The target is the ferroxidase of Kazachstania heterogenica.

Target sequence: MIKRLYSEKSTTSTNGMNVPKEIIDLPLNTYHNEADKILDSIFEQLEILSEDYPELIPEVELEHGVMTLKLAKLGPYVINKQPPNKQIWLASPVSGPNRFDFYQNEWISLRNNIKLIDLLNKEVKMAMPGHDITISKAIEY

Starting binder sequence: MLTLEEKIEDDLIEIEIYLAFIEEEIKDAKEYSGSIIGEEAKEIAKINLKKLKKTINRFIKRVKELL

Predicted structure:
Amino acid sequence: MIKRLYSEKSTTSTNGMNVPKEIIDLPLNTYHNEADKILDSIFEQLEILSEDYPELIPEVELEHGVMTLKLAKLGPYVINKQPPNKQIWLASPVSGPNRFDFYQNEWISLRNNIKLIDLLNKEVKMAMPGHDITISKAIEY
Amino acid sequence: MLTLEEKIEDDLIEIEIYLAFIEEEIKDAKEYSGSIIGEEAKEIAKINLKKLKKTINRFIKRVKELL
């Protein structure tokens, strides 16, 4: 039972109204630096979890801005950089497609005000019941 | 433990994801043709295409196990 789940306007990060000027004006090199930073941080943390719990997280890969994550209980995820839109796209078997803009120092979906890191934590916690897991967006302190 | 049928279903979901992303990345590569943004879209599409090929091959092997 295969649907064209991700082929329509489901990939927009807004409700079709206004995109803040801060997002429109985000320099491309700042986009790449911030996107690589969050993806590298998430990858490193997920890789440690995958080593500790391979039966729950059988795969995590990051290659040139494309992350593949498999959560055994939930299914496959793909998390990509999308430079033309200065976005990060996430495809989840649970919550469907989401697009995140870099806004106010966060990767956030303006359509529903959900942060990338919060969505990821919610779903990873669903996949790892009985484990006290928190993924941070960066180690900055 | 996932059953073989559940693994096949996950492969199909993964294939759909790669196809959707590749479709958008190709549109972007055409729209921004001749620019660094267009080239970056092509590079991401190549990675997703490589992952798609790998997943299709795995799907085929698993389906053959049922036949």

Every structure here is computed, and every change in binding is a prediction rather than a measurement.

## Variant 1: L12R/R58M

L12, on the binder's first helix, rests against the target's I2, while R58, on the second helix, sits near the like charge of the target's K70. If I had to sum up the prediction for L12R/R58M in a word, it'd be neutral, so we keep the starting design. Neither new side chain holds a steady contact with the target. Losing a hydrophobic contact may offset relieving a repulsion, or both may simply matter little.

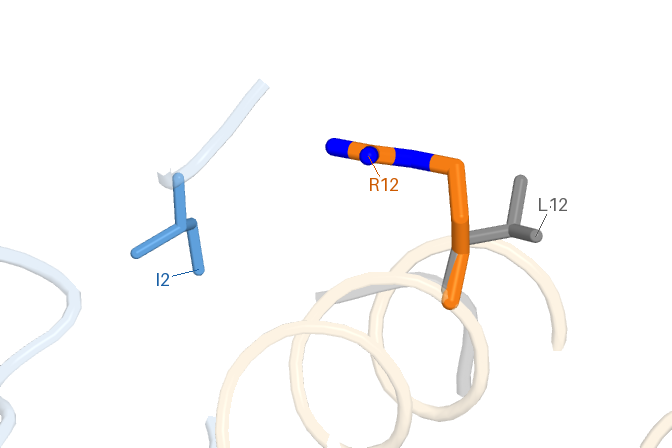
L12R near the target's I2, with the old side chain in gray, the new one in orange and the target in blue. Each close-up shows one of several predicted models, with close polar atoms joined by dashes; the text counts only contacts that most of the models share.

## Variant 2: Y18V/A20F

Both positions are on the first helix, where Y18 lies against V78 on a target strand and A20 only grazes the target's Y6. On the matter of Y18V/A20F, predicted binding suffers, and we leave the pair behind. The binder has no reliable placement, so there are no new contacts to read. Valine may be too short to replace the ring, or phenylalanine too bulky for its spot.

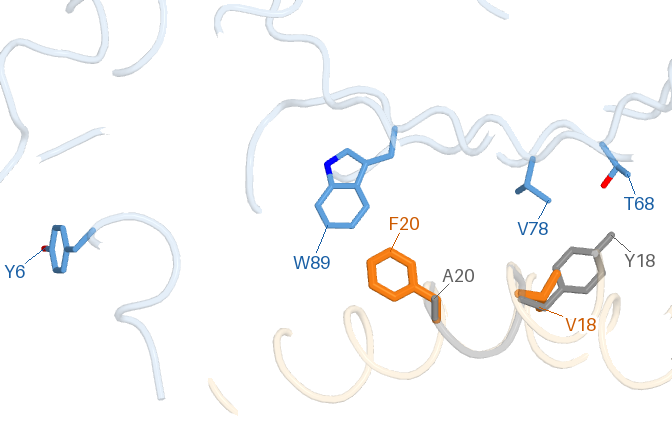
Y18V/A20F with the target's Y6, T68, V78 and W89.

## Variant 3: E14I

The binder's E14, on the first helix, forms a salt bridge with the target's K70 and leans on P76. For this binder, E14I is predicted to hinder binding, and the glutamate stays. The model cannot settle on a bound arrangement. Isoleucine cannot pair with the lysine, and I suspect its short, branched shape offers little in compensation.

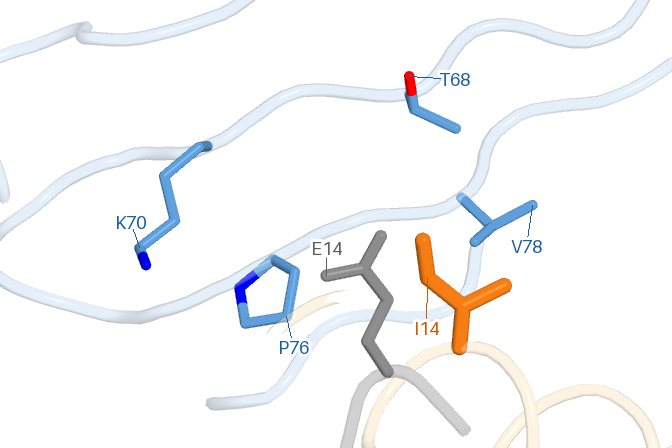
E14I with the target's T68, K70, P76 and V78.

## Variant 4: I17L/F21L

These residues sit a turn apart on the first helix, facing the target's strands. I17 contacts the target's Y6, V78 and A91, and F21 covers V78, N80, W89 and A91. In a word, the prediction for I17L/F21L is worse, and neither is kept. The docking becomes uncertain even though both replacements are hydrophobic. That suggests this patch cares about shape, though I can't say which leucine is responsible.

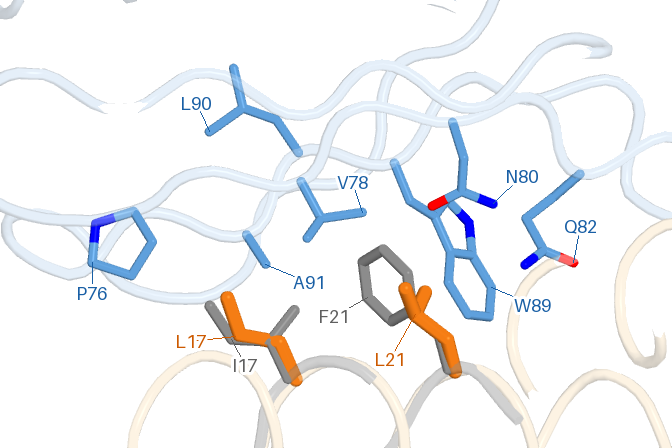
I17L/F21L with target residues including V78, N80, W89 and A91.

## Variant 5: L2K

L2, in the loop at the binder's N-terminus, just brushes the target's A72. With L2K, computed binding is essentially unaffected, and the starting design stands. The lysine makes a hydrogen bond to the backbone of A72, but such a bond from a presumably mobile terminus may be worth little more than the bonds to water it replaces.

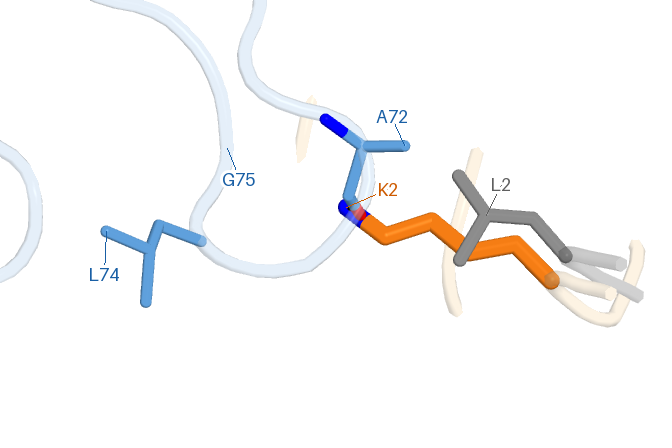
L2K with the target's A72, L74 and G75.

## Variant 6: E14Y

This mutation puts an aromatic ring in place of the glutamate that pairs with the target's K70 and touches P76. For this binder, E14Y is predicted to be binding-neutral, and it is not adopted.

The tyrosine lies across the target's T68, P76 and V78, and the binder shifts. Its D10 takes over the salt bridge to K70 and its E25 settles against Q82, while F21 loses the target's A91, E25 its hydrogen bond to N80, and Y32 its contact with P84. The broad ring and the substitute salt bridge probably provide the compensation that isoleucine could not.

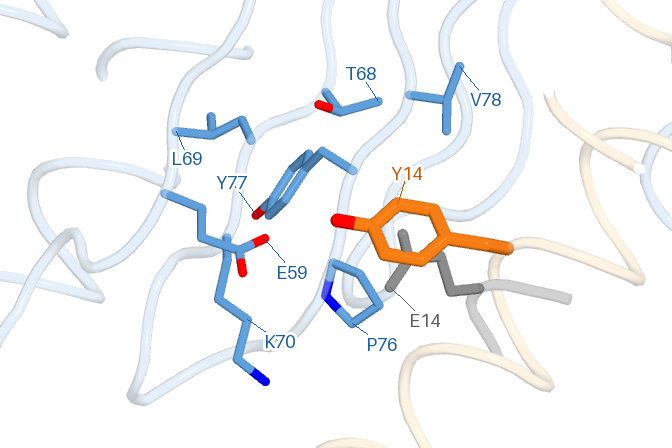
E14Y with target residues including T68, K70, P76 and V78.

## Variant 7: I44R

I44, on the binder's second helix, nestles against the target's K81 and P83. Summed up, the prediction for I44R is far worse, so isoleucine stays. No trustworthy complex emerges. My reading is that a long, charged side chain fits poorly into a snug nonpolar contact, particularly beside a lysine of the same charge.

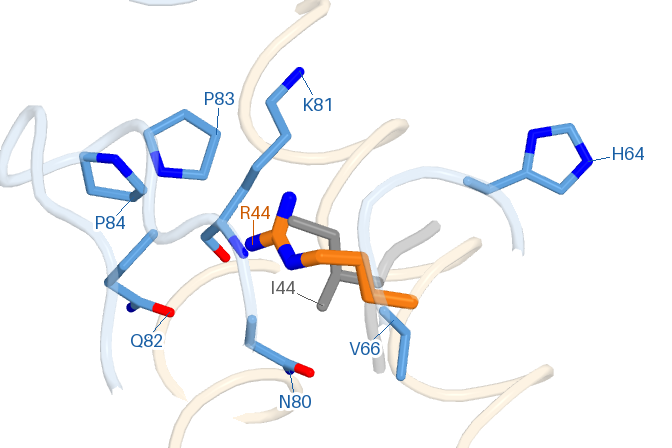
I44R with target residues including V66, N80, K81 and P83.

## Variant 8: D10V

D10, early in the first helix, sits against the target's P76. As for D10V, predicted binding suffers, and we discard it. The binder's position is no longer well defined, and the original contact doesn't explain why, since valine might seem a natural neighbor for proline. Perhaps this site prefers a polar group, or the branched side chain sits badly in the helix.

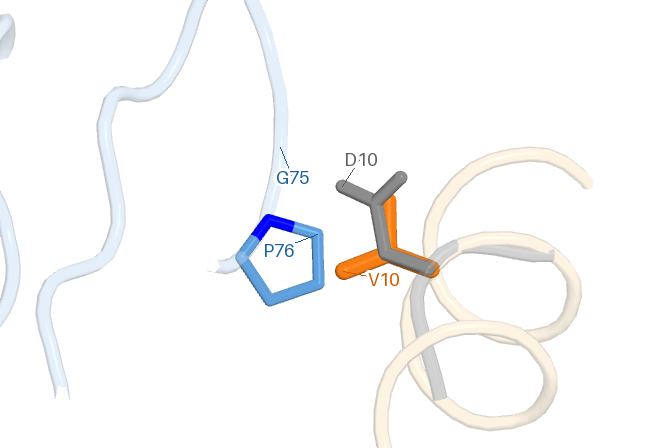
D10V with the target's G75 and P76.

## Variant 9: L2M

Here the N-terminal leucine that skims the target's A72 becomes methionine. L2M is expected to be binding-neutral, and we continue with the starting design. Methionine makes the same glancing contact. With leucine, lysine and methionine all faring alike, position 2 seems to contribute little.

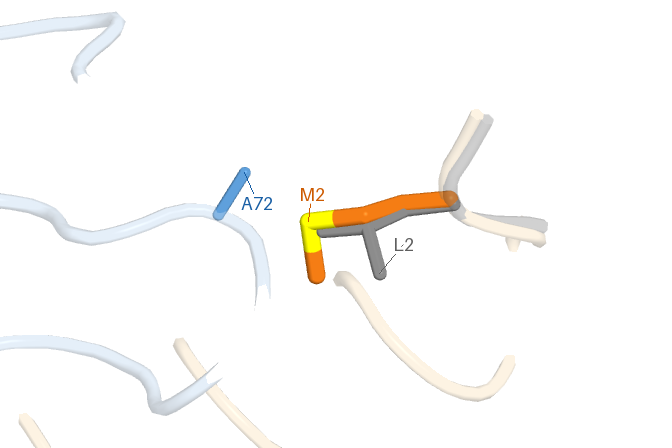
L2M beside the target's A72.

## Variant 10: E25Q

E25, on the first helix, hydrogen-bonds to the target's N80 and Q82. If I had to give the prediction for E25Q one word, it'd be better, and this becomes the best design so far. Glutamine keeps the bond to Q82 but not the one to N80, so extra contacts are not the explanation. More likely it helps to remove a charge that has to shed water at the interface and gets only neutral partners in return.

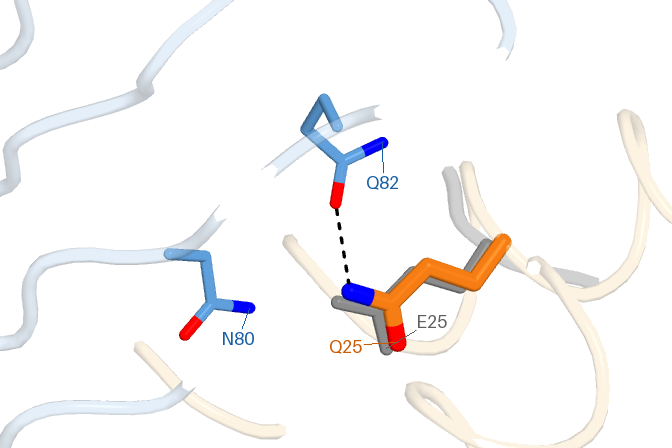
E25Q with the target's N80 and Q82.

## Variant 11: Y32M/I36M

Y32, late in the first helix, rests on the target's P84, and I36, early in the second, is in faint contact with the target's L28. On the matter of Y32M/I36M, predicted binding is about the same, so the E25Q design stands. M32 still reaches P84, while M36 finds no lasting partner. Elsewhere, the binder's Y18 meets the target's T68, its I37 meets L28, and its D28 hydrogen-bonds to Q82. This end of the binder appears to tolerate some rearrangement without profiting from it.

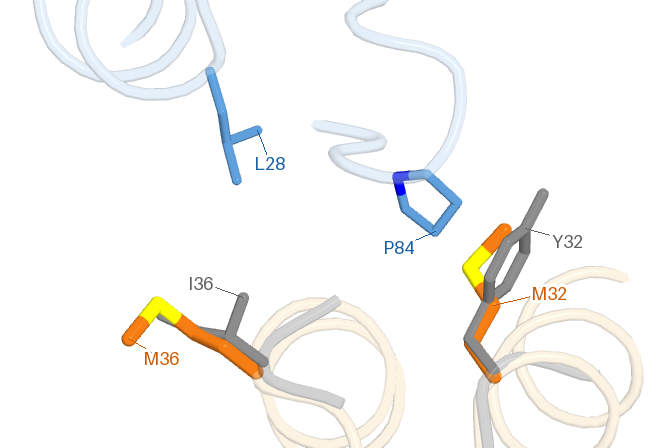
Y32M/I36M with the target's L28 and P84.

## Variant 12: D10N/Q25Y

On the first helix, D10 contacts the target's P76, and Q25 hydrogen-bonds to the target's Q82. For this binder, D10N/Q25Y is predicted to help binding, and both mutations go into the best design so far.

N10 stays against P76, whereas Y25 has no consistent target contact. The binder's Y18, I37 and A41 gain contacts with the target's T68, L28 and P84 respectively, and its D28 leaves P84. I can't divide the credit. Asparagine preserves aspartate's size and polarity, as valine did not, and tyrosine keeps position 25 uncharged. The hydrogen bond to Q82 seems dispensable.

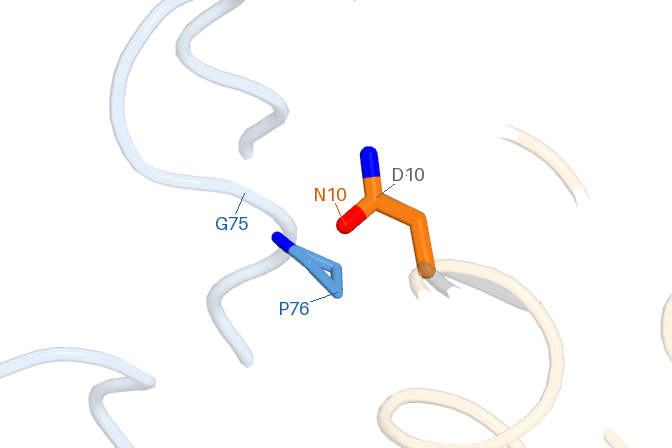
D10N, one of the pair, with the target's G75 and P76.

## Variant 13: E14Y/F21M

The binder's E14 still pairs with the target's K70 and touches P76, while F21 spans V78, N80, W89 and A91. The computed verdict on E14Y/F21M is far worse, and neither is carried forward. The model finds no convincing way to dock the binder.

Since E14Y alone was neutral, it is tempting to blame the loss of the F21 ring. But that earlier variant had D10 to take over the salt bridge, and position 10 is now a neutral asparagine. Either loss, or both, could be responsible.

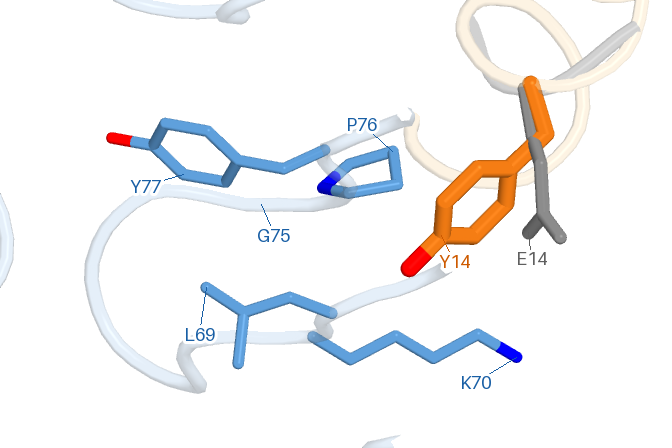
E14Y, with the variant laid onto the earlier design's pose, near target residues including K70, G75 and P76.

## Variant 14: I17M

In the best design so far, I17 on the first helix contacts the target's V78 and A91. With I17M, predicted binding improves, and we take the methionine forward. It keeps both partners and extends to the target's P76, Y77, S92 and P93. A long, flexible, unbranched side chain can probably follow this surface where isoleucine falls short. The leucine tried earlier, alongside F21L, also lacks that reach.

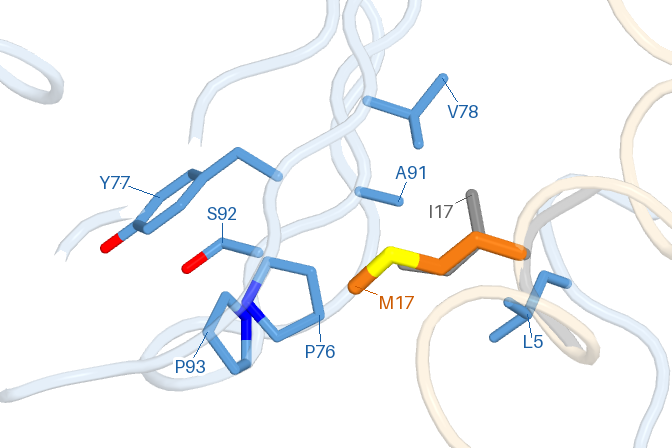
I17M with target residues including P76, Y77, V78, A91, S92 and P93.

## Variant 15: Y18N/E40I

Y18, on the first helix, lies over the target's T68 and V78. E40, on the second, hydrogen-bonds to the target's H32 and sits against both it and P83. For this binder, Y18N/E40I is predicted to hinder binding badly, so the I17M design remains. The complex is too uncertain to inspect. The pair removes an aromatic surface on one helix and a hydrogen-bonding group on the other, and either could account for the result.

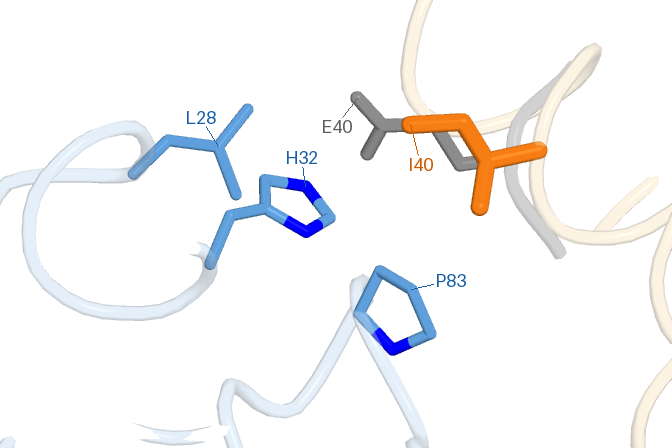
E40I, one of the pair, with the target's L28, H32 and P83.

## Variant 16: I37V/K54R

Both positions are on the second helix, where I37 contacts the target's L28, P83 and P84, and K54 only just reaches the target's E61. In a word, the prediction for I37V/K54R is better, making this the best design so far.

V37 retains the isoleucine's partners, and R54 forms salt bridges with the target's E59 and E61. Arginine's longer reach and broad charged tip suit neighboring carboxylates on a strand. That is the likelier source of the gain, although neither mutation is tested alone.

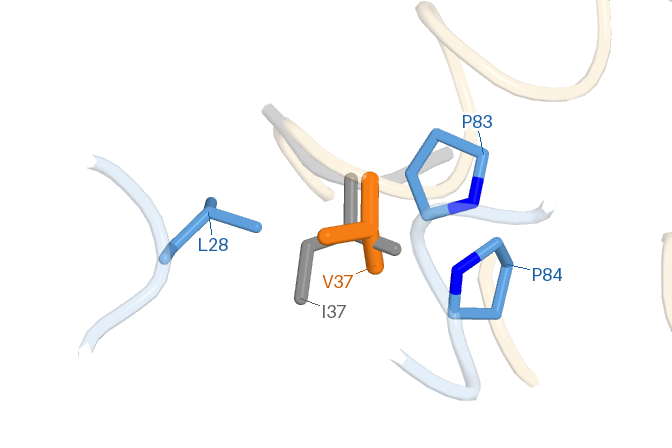
I37V, one of the pair, with the target's L28, P83 and P84.

## Variant 17: E16D/I47A

E16, on the first helix, lightly touches the target's R4, L5 and Y6. I47, on the second, sits against the target's E63, H64 and V66. On the matter of E16D/I47A, computed binding suffers, and we keep neither.

D16 actually gains a salt bridge with R4 and hydrogen bonds to the backbone of L5 and Y6. A47, however, touches only V66, and the binder's K50 loses its salt bridge to the target's E63. I'd infer that new bonds to a probably flexible terminal loop don't make up for the losses along the second helix.

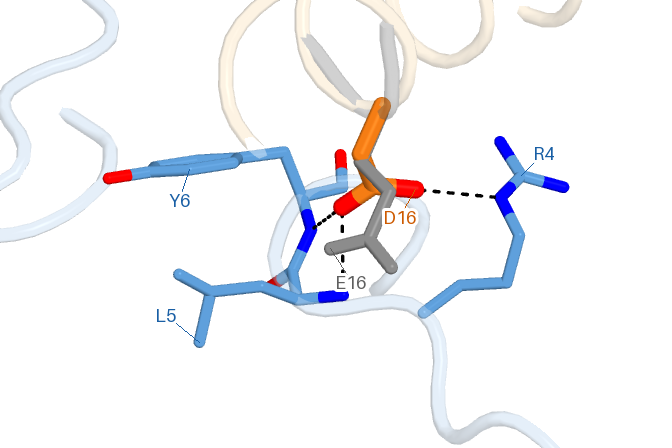
E16D, one of the pair, with the target's R4, L5 and Y6.

## Variant 18: I47V

This mutation trims a single carbon from the isoleucine facing the target's E63, H64 and V66. For this binder, I47V is predicted to be binding-neutral, and isoleucine is retained. Valine reaches the same target residues, as alanine did not, which suggests that a small branched side chain is enough here.

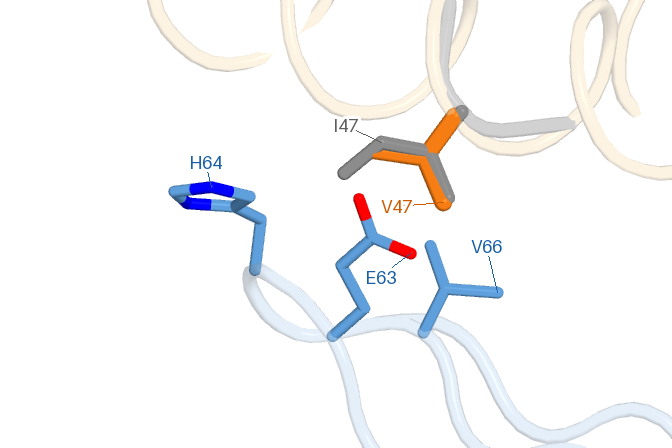
I47V with the target's E63, H64 and V66.

## Variant 19: A41M

A41, on the second helix, lies against the target's P84. If I had to sum up the prediction for A41M, it'd be worse, and alanine stays. Methionine contacts the same proline and finds no other partner. The contacts don't show the cause, but there may be little room for extra bulk.

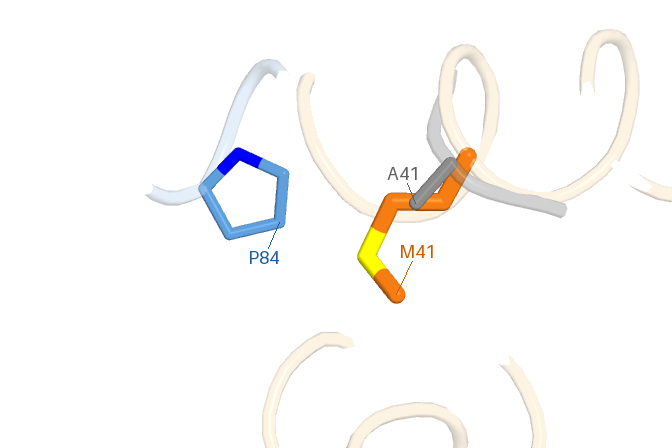
A41M beside the target's P84.

## What this target wants

The best design overall is variant 16, which carries D10N/I17M/E25Y/I37V/K54R relative to the start. It is predicted to bind far better than the starting design, with a confidently modelled interface.

Final binder sequence: MLTLEEKIENDLIEIEMYLAFIEEYIKDAKEYSGSIVGEEAKEIAKINLKKLKRTINRFIKRVKELL

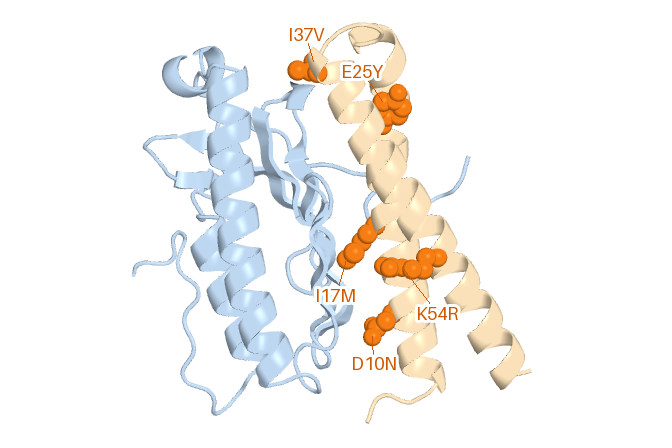
The whole final complex, with the target in pale blue, the binder in pale orange and the side chains that differ from the start as orange spheres.

The predictions favor a first helix that covers the target's strands around P76, V78, W89 and A91 with large, mostly nonpolar side chains. Methionine at binder position 17 has direct support. Aromatic rings at 18 and 21 also look important, since every variant that replaces one fares worse, although always with another mutation present. Nearby, the predictions favor glutamate at 14 to pair with the target's K70, a small polar residue at 10, and an uncharged one at 25.

On the second helix, they favor compact nonpolar residues: valine or isoleucine at 37, alanine at 41 and isoleucine at 44 around the target's P83 and P84, and isoleucine or valine at 47 by V66. E40 supplies a hydrogen bond to the target's H32, and K50, K51 and R54 match the acidic row of E63, E61 and E59.

The predictions argue against arginine at binder position 44, methionine at 41, valine at 10 and isoleucine at 14, and probably against shrinking 47 to alanine. The mutations tried at 2, 12, 32, 36 and 58 make little difference, and added hydrogen bonds at the fringe bring no evident gain, so the computed results favor protecting the fit of the central side chains first.